# Substitutions in a minibinder designed against 4a-hydroxytetrahydrobiopterin dehydratase

The target was a bacterial 4a-hydroxytetrahydrobiopterin dehydratase.

Target sequence: MIDRVLPWPPTADNKGITKEFIFENFDVAWAFMNEVAKIANQLDHHPDWSNVYNKVNITLSTHDEGKVTEKDTELALNIDLIEAKFKS

Starting binder sequence: GEILEPTAERDGRRFRVRAIRPASAAPGARPEYASIIADDGDSYTLLVAMLDRNGRYTLHRVRVPKSDVEEIR

This is the structural model for those sequences.
């Protein structure tokens, strides 16, 4: 069994991974979401996500497989790299 | 369905989008923010934030023909 560390905590049903991102204000959160949307479009793998003011909640899952796949973890790692751009 | 006409942004420029209909938006949700995130040749791909009545934005990917998009000056 390959030891695989999920980049984000699993959802309660273990079918996805999820993370909340918190920014200084909405304008920064929106800029972050725009960059995430561009990468998701390029990878053809799309989040289930929402926003309240400065908080962005992102859940990634592979619905046709009913479990977390490399598509989810690849996108999650890219999103973490994007977040780093907005925290410095 | 309801036809929505949000203002979208790209690189600080503003655009009117004549019609979008996000398939998964809650009834009565309104488009508050939109951005052009890709140019697909004959269409744009937009990110649209739909505000629900609980004050939460849901995020939607919408493809629109370029003929439905006009820059605002």
């Amino acid at each position: 069994m390959i030891d695989r560390v999920l980049p984000w905590p699993p959802t309660a049903d273990n079918k996805g991974i999820t993370k909340e991102f918190i920014f200084e204000n909405f304008d920064v959160a929106w800029a972050f979401m725009n960059e995430v949307a561009k990468i998701a479009n390029q990878l053809d793998h799309h989040p289930d996500w929402s926003n309240v003011y400065n908080k962005v909640n992102i859940t990634l899952s592979t619905h046709d497989e009913g479990k977390v796949t490399e598509k989810d973890t690849e996108l999650a790692l890219n999103i973490d790299l994007i977040e780093a751009k907005f925290k410095s | 369905g309801e036809i929505l006409e949000p203002t979208a942004e790209r690189d600080g420029r503003r655009f009117r989008v004549r019609a979008i209909r996000p398939a998964s938006a809650a009834p009565g949700a309104r488009p508050e923010y939109a951005s052009i995130i890709a140019d697909d040749g004959d269409s744009y791909t937009l990110l649209v934030a739909m505000l629900d009545r609980n004050g939460r934005y849901t995020l939607h990917r919408v493809r629109v023909p370029k003929s439905d998009v006009e820059e605002i000056r």

Every structure and binding outcome described here was computationally predicted rather than measured.

## 1. p.Tyr57Asn and p.Leu59Arg

On the binder's fifth strand, Tyr57 lay against target Asn51, their backbones hydrogen-bonded, while Leu59 contacted target Met33, Trp49 and Ser50. Swapping in p.Tyr57Asn and p.Leu59Arg left a far weaker predicted binder, and the starting design remained the running best. The mutant could not be placed reliably on the target. A charge beside the nonpolar Met33 and Trp49 was a plausible cause, although losing the tyrosine ring may have contributed.

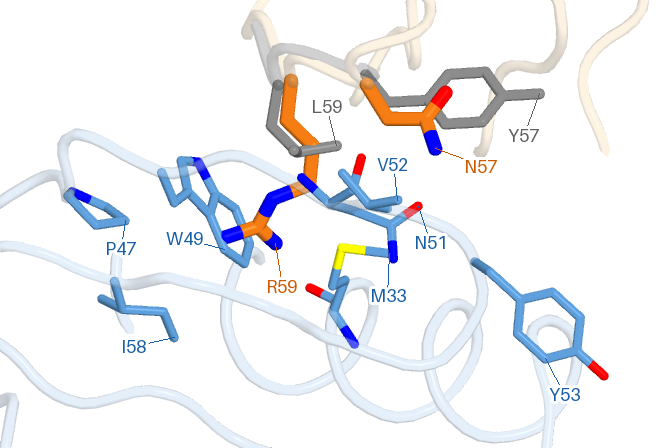
Substitutions p.Tyr57Asn and p.Leu59Arg overlaid on the earlier pose, with old side chains gray, new ones orange and target residues, including Met33, Trp49 and Asn51, blue. Throughout, dashed lines are the polar contacts of just the one model drawn; the description keeps to bonds found in a majority of the models.

## 2. p.Leu59Met and p.Arg61Met

Binder Leu59 touched target Met33, Trp49 and Ser50, and Arg61, on the same strand, hydrogen-bonded to target loop residue His46. With methionine at both positions, predicted binding strength grew, and this mutant became the running best. Met59 contacted target Met33, Trp49 and Asn51 and formed a backbone-to-backbone hydrogen bond with Trp49. Met61 lay against target Ala37, Asn41 and His46, and binder Ile37 also reached Asn41. Flexible, nonpolar side chains probably fitted this surface better, though neither substitution was tested alone.

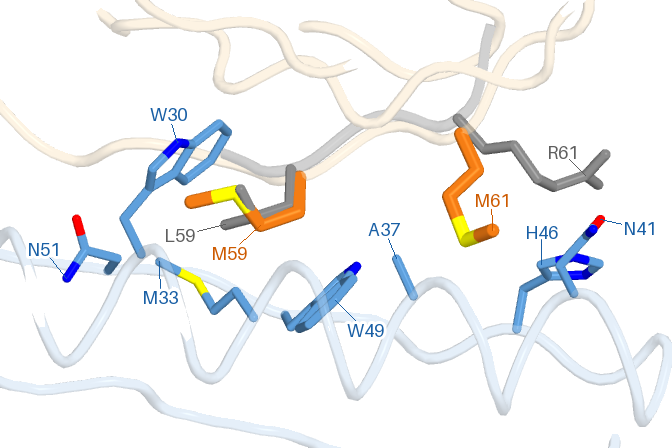
Substitutions p.Leu59Met and p.Arg61Met with target Met33, Ala37, Asn41, His46 and Trp49.

## 3. p.Ser35Leu and p.Ile37Val

On the binder's third strand, Ser35 hydrogen-bonded to target Asn34, and Ile37 met target helix residues Ala37, Lys38 and Asn41. Set against the running best, the mutant was predicted to be far inferior and was discarded. No dependable binding geometry emerged. Leucine lacks serine's hydroxyl and valine is shorter than isoleucine, so both hydrogen bonding and packing may have suffered.

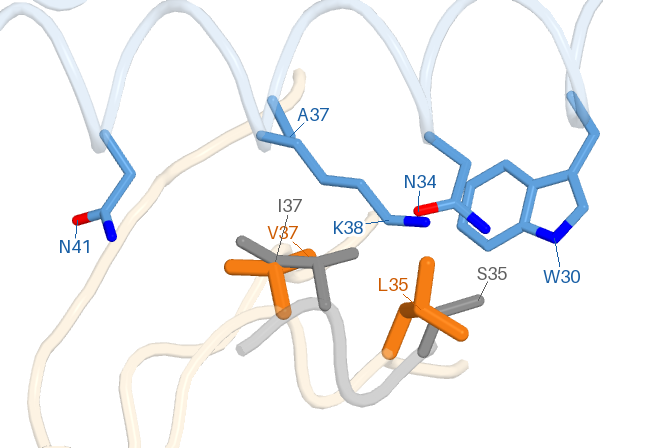
Substitutions p.Ser35Leu and p.Ile37Val with target Asn34, Ala37, Lys38 and Asn41.

## 4. p.Leu47Lys and p.Met59Ile

Leu47, on the binder's fourth strand, nestled against target Trp30, Met33, Asn34, Ala37 and Trp49, sharing Met33 and Trp49 with binder Met59. In silico, p.Leu47Lys with p.Met59Ile sharply lowered affinity, and neither was kept. The modelled complex was too uncertain to assign contacts. Burying lysine's charge in a largely hydrophobic patch was the likelier problem, but isoleucine's branched shape could also have mattered.

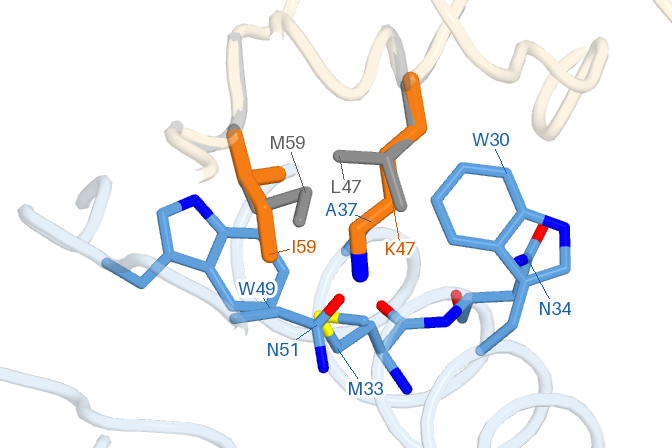
Substitutions p.Leu47Lys and p.Met59Ile overlaid on the earlier pose, with target Trp30, Met33 and Trp49.

## 5. p.Ala49Val and p.Met59Gln

Binder Ala49, on the fourth strand, rested against target Trp30, while Met59 contacted target Met33, Trp49 and Asn51. Incorporating valine and glutamine greatly reduced predicted affinity, leaving the running best unchanged. The binder's placement became uncertain. Glutamine resembles methionine in size but is polar and may have suited these surroundings poorly; valine may also have crowded Trp30.

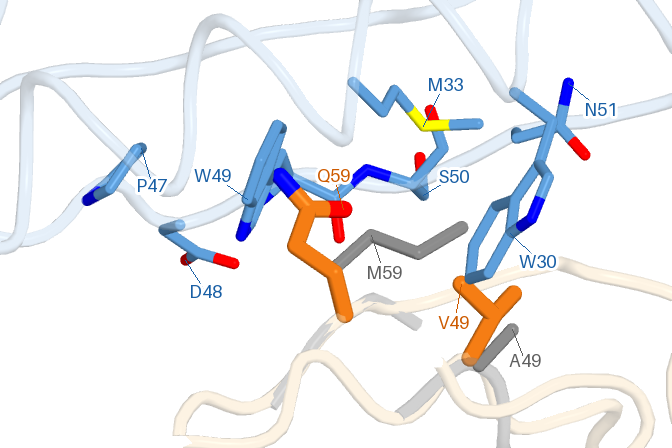
Substitutions p.Ala49Val and p.Met59Gln overlaid on the earlier pose, with target Trp30, Met33 and Trp49.

## 6. p.Ala34Leu and p.Leu47Phe

Binder Ala34, on the third strand, only grazed target Trp30, whereas Leu47 engaged target Trp30, Met33, Asn34, Ala37 and Trp49. Carrying both larger residues, the binder was predicted to bind worse than the running best and was set aside. Leu34 remained marginal and Phe47 kept the same partners, but binder Ile37 lost target Asn41. The added bulk gained no new partner and perhaps shifted the binder's sheet against the target helix.

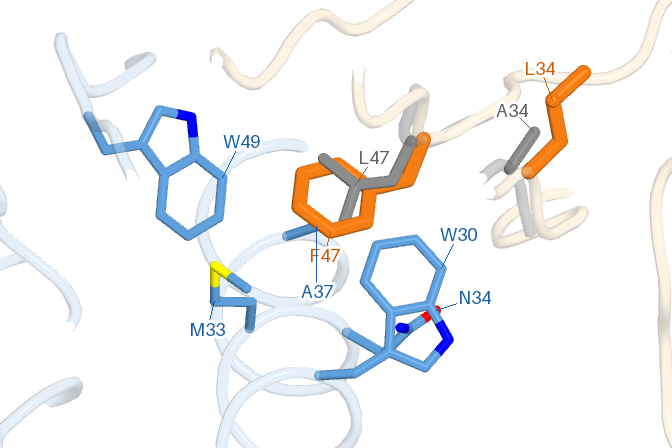
Substitutions p.Ala34Leu and p.Leu47Phe with target Trp30, Met33, Asn34, Ala37 and Trp49.

## 7. p.Arg56Tyr and p.Met59Val

On the binder's fifth strand, Arg56 touched target Ser50 and Val52, and Met59 touched target Met33, Trp49 and Asn51. Swapping in tyrosine and valine gave a weaker predicted binder, which was not retained. Tyr56 kept only Val52, and Val59 lost Asn51 and the backbone hydrogen bond to Trp49, although binder Met61 gained contact with that tryptophan. A looser hold on the target strand probably accounted for the decline.

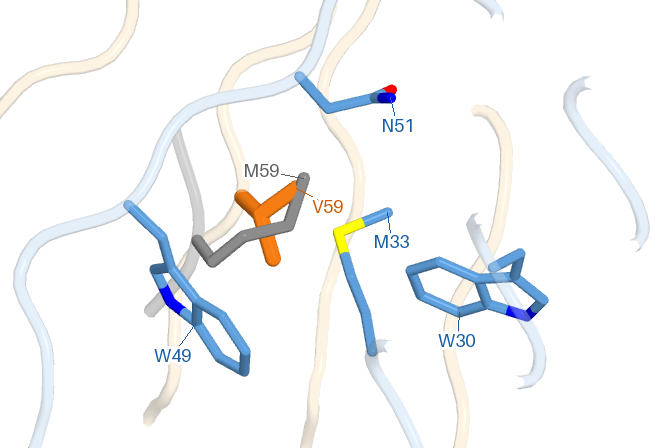
Substitution p.Met59Val with target Trp30, Met33, Trp49 and Asn51.

## 8. p.Thr45Ser and p.Met59Trp

Binder Thr45, on the fourth strand, brushed target Asn41, and Met59 sat against target Met33, Trp49 and Asn51. For this mutant, computed binding strength shrank markedly, and the running best stood. Ser45 stayed peripheral. Trp59 kept methionine's partners and added target Ala29 and Trp30; binder Met61 gained target Trp49, while binder Ile37 lost Asn41. Despite its wider reach, the indole may have been too bulky for the binder to seat well.

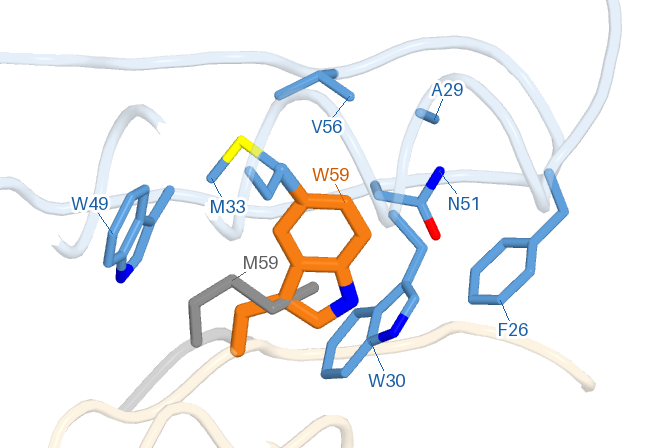
Substitution p.Met59Trp with target Ala29, Trp30, Met33, Trp49 and Asn51.

## 9. p.Glu5Arg and p.Thr7Val

Neither Glu5, in a binder loop, nor Thr7, on its first strand, consistently touched the target. Compared with the running best, the mutant showed superior predicted binding, and both substitutions were carried forward. Arg5 and Val7 likewise made no lasting target contact, although binder Thr45 now settled against target Asn41. Direct contacts did not explain the gain; an indirect effect through charge, or through valine's preference for strands, was possible.

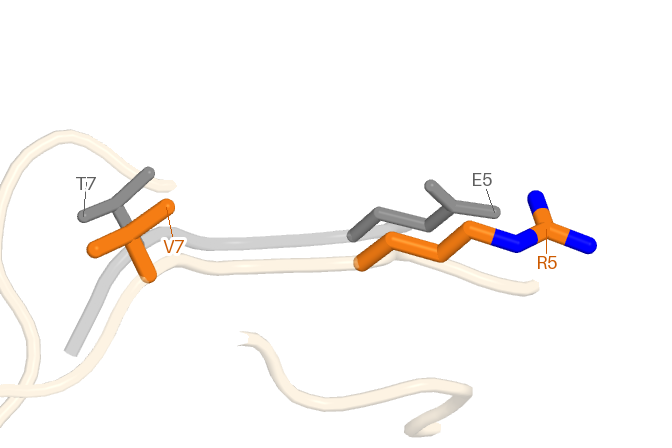
Substitutions p.Glu5Arg and p.Thr7Val, with no target residue near enough to draw.

## 10. p.Thr58Ser and p.Met59Val

Binder Thr58, on the fifth strand, lightly touched target Trp49 and Ser50, while Met59 engaged target Met33, Trp49 and Asn51. In silico, p.Thr58Ser with p.Met59Val lowered affinity greatly, and the pair was dropped. Ser58 had no persistent target contact, and Val59 again lost Asn51 and the backbone hydrogen bond. Binder Arg56 lost target Ser50, while Met61 gained target Trp49. The parallel with mutant 7 suggested that valine was too short here, though neither mutant isolated it.

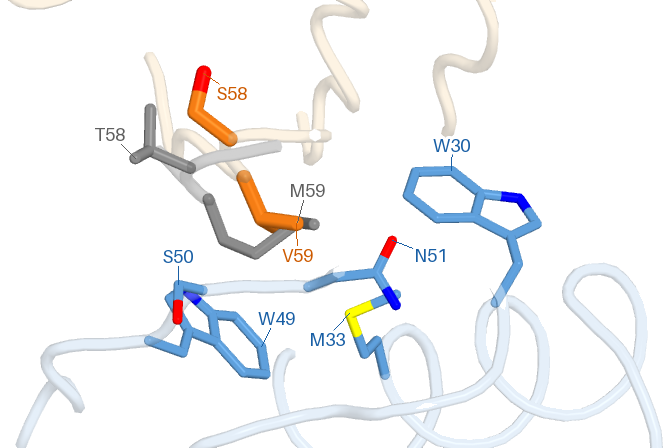
Substitutions p.Thr58Ser and p.Met59Val with target Met33, Trp49, Ser50 and Asn51.

## 11. p.Leu47Val and p.Met59Gly

Binder Leu47 and Met59 jointly covered target Met33 and Trp49, with Leu47 extending to target Trp30, Asn34 and Ala37. Incorporating the two smaller residues severely reduced expected affinity, so the running best was retained. No trustworthy arrangement of the complex was obtained. The truncations probably removed much of the hydrophobic packing, and glycine may also have destabilized the binder strand.

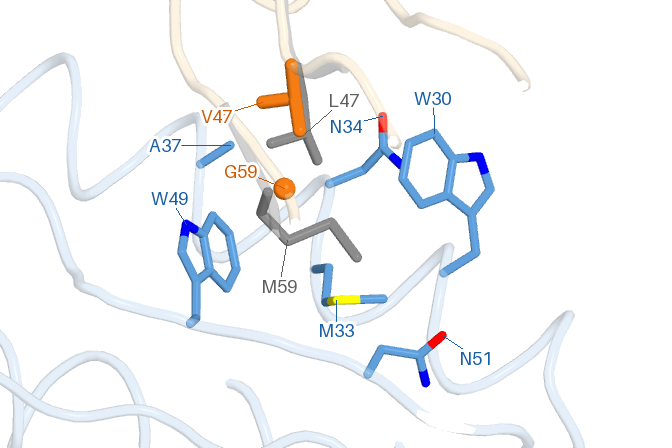
Substitutions p.Leu47Val and p.Met59Gly overlaid on the earlier pose, with target Trp30, Met33 and Trp49.

## 12. p.Tyr33Val and p.Arg63Leu

Binder Tyr33, on the third strand, lay against target Phe26 and Trp30, and Arg63, on the fifth, hydrogen-bonded to target Asn41. Carrying valine and leucine instead, the binder was modelled as binding worse than the running best and was not kept. Val33 still touched both aromatic residues and binder Ser35 gained a hydrogen bond to Trp30, but Leu63 made no sustained target contact. The lost bond to Asn41, valine's smaller surface, or both could have been responsible.

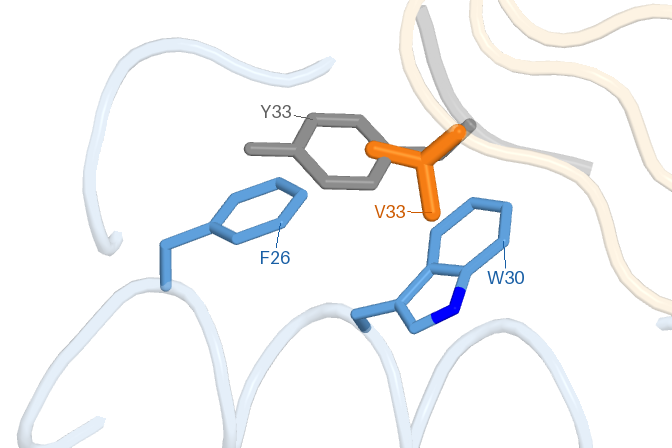
Substitution p.Tyr33Val with target Phe26 and Trp30.

## 13. p.Tyr33Asp and p.Met59Phe

Binder Tyr33 contacted target Phe26 and Trp30, and Met59 contacted target Met33, Trp49 and Asn51. Swapping in aspartate and phenylalanine produced a much weaker predicted binder, which was discarded. Asp33 lost Phe26, Phe59 added target Trp30 and Ser50, and binder Thr45 lost its packing against target Asn41. A carboxylate probably suited the aromatic patch poorly, and, as in mutant 8, a ring at binder position 59 may have been hard to accommodate.

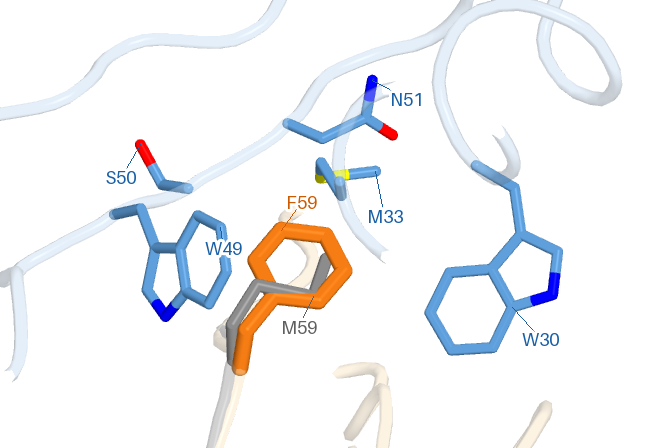
Substitution p.Met59Phe with target Trp30, Met33, Trp49, Ser50 and Asn51.

## 14. p.Ser35Tyr and p.Met61Asp

Binder Ser35 hydrogen-bonded to target Asn34, and Met61 spanned target Ala37, Asn41 and His46. For this mutant, predicted binding strength fell steeply, and neither substitution was adopted. Its position on the target was unresolved. Tyrosine, like leucine in mutant 3, may have been too large to sit against the helix, while aspartate put a short, charged group where methionine had packed.

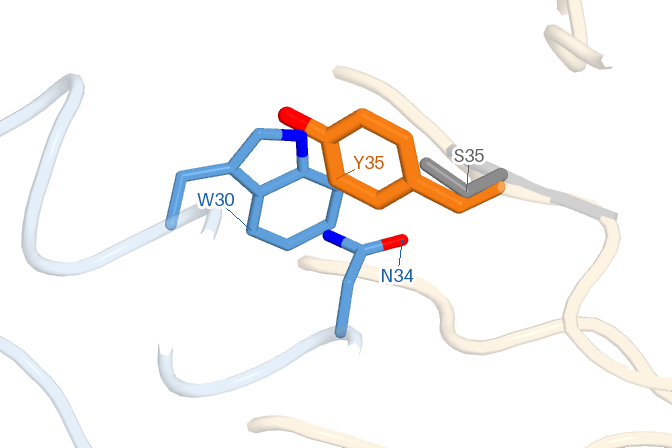
Substitution p.Ser35Tyr overlaid on the earlier pose, with target Trp30 and Asn34.

## 15. p.Tyr33Ile and p.Leu47Glu

Binder Tyr33 covered target Phe26 and Trp30, and Leu47 met target Trp30, Met33, Asn34, Ala37 and Trp49. Set against the running best, the mutant had far inferior computed binding and was dropped. The prediction gave no reliable interface. As with lysine in mutant 4, the cost of burying a charge at binder position 47 was a likely cause, possibly compounded by removing the tyrosine ring.

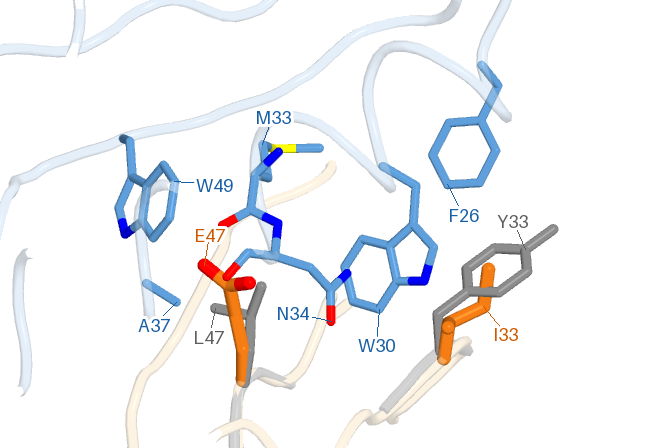
Substitutions p.Tyr33Ile and p.Leu47Glu overlaid on the earlier pose, with target Phe26, Trp30, Met33 and Trp49.

## 16. p.Phe15Tyr and p.Ala34Ser

Binder Phe15, on the second strand, had no consistent target contact, and Ala34 skimmed target Trp30. In silico, p.Phe15Tyr with p.Ala34Ser raised affinity, and the mutant became the running best. Tyr15 remained uninvolved, Ser34 still only skimmed Trp30, and binder Thr45 lost its packing against target Asn41. These contacts did not account for the improvement, which could not be assigned to either added hydroxyl.

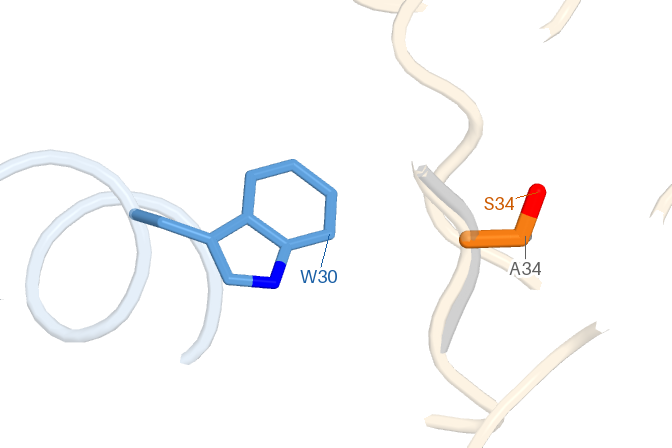
Substitution p.Ala34Ser with target Trp30.

## Overall best design

Mutant 16 was the best overall, combining p.Glu5Arg, p.Thr7Val, p.Phe15Tyr, p.Ala34Ser, p.Leu59Met and p.Arg61Met. It was predicted to bind far better than the starting design, with a confidently modelled interface.

Final binder sequence: GEILRPVAERDGRRYRVRAIRPASAAPGARPEYSSIIADDGDSYTLLVAMLDRNGRYTMHMVRVPKSDVEEIR

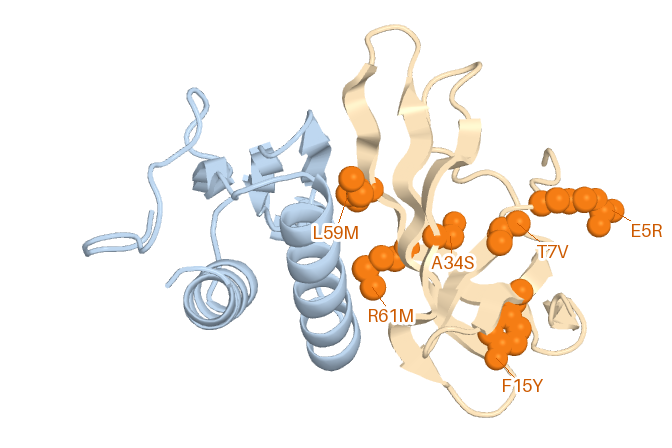
The whole final complex, with the target pale blue, the binder pale orange and side chains differing from the start as orange spheres.

## What the predictions favored

Because substitutions came in pairs, preferences at single positions remained inferences. The predictions favored medium-sized hydrophobic side chains over target Met33 and Trp49, supplied by binder Leu47 and Met59. Every mutant that replaced Leu47 or Met59 fared worse, whether the new residue was charged, polar, aromatic, β-branched or glycine. Binder Met61 extended this nonpolar packing to target Ala37, Asn41 and His46.

Along the target helix, the favored binder presented aromatic Tyr33 to Phe26 and Trp30, small Ala49 to Trp30, small hydrogen-bonding Ser35 to Asn34, and aliphatic Ile37 to Ala37, Lys38 and Asn41. Along the target strand, binder Tyr57 and Met59 made backbone hydrogen bonds with Asn51 and Trp49, respectively, while the long, polar binder Arg56 hydrogen-bonded to target Ser50 and touched target Val52.

Some gains arose at or beyond the interface's edge, for reasons the contacts left unclear. Within the interface, the predictions favored preserving the backbone pairing and a close hydrophobic fit, while avoiding buried charges, shortened core side chains and added bulk at binder positions 35, 47 and 59, even when a larger residue touched more of the target.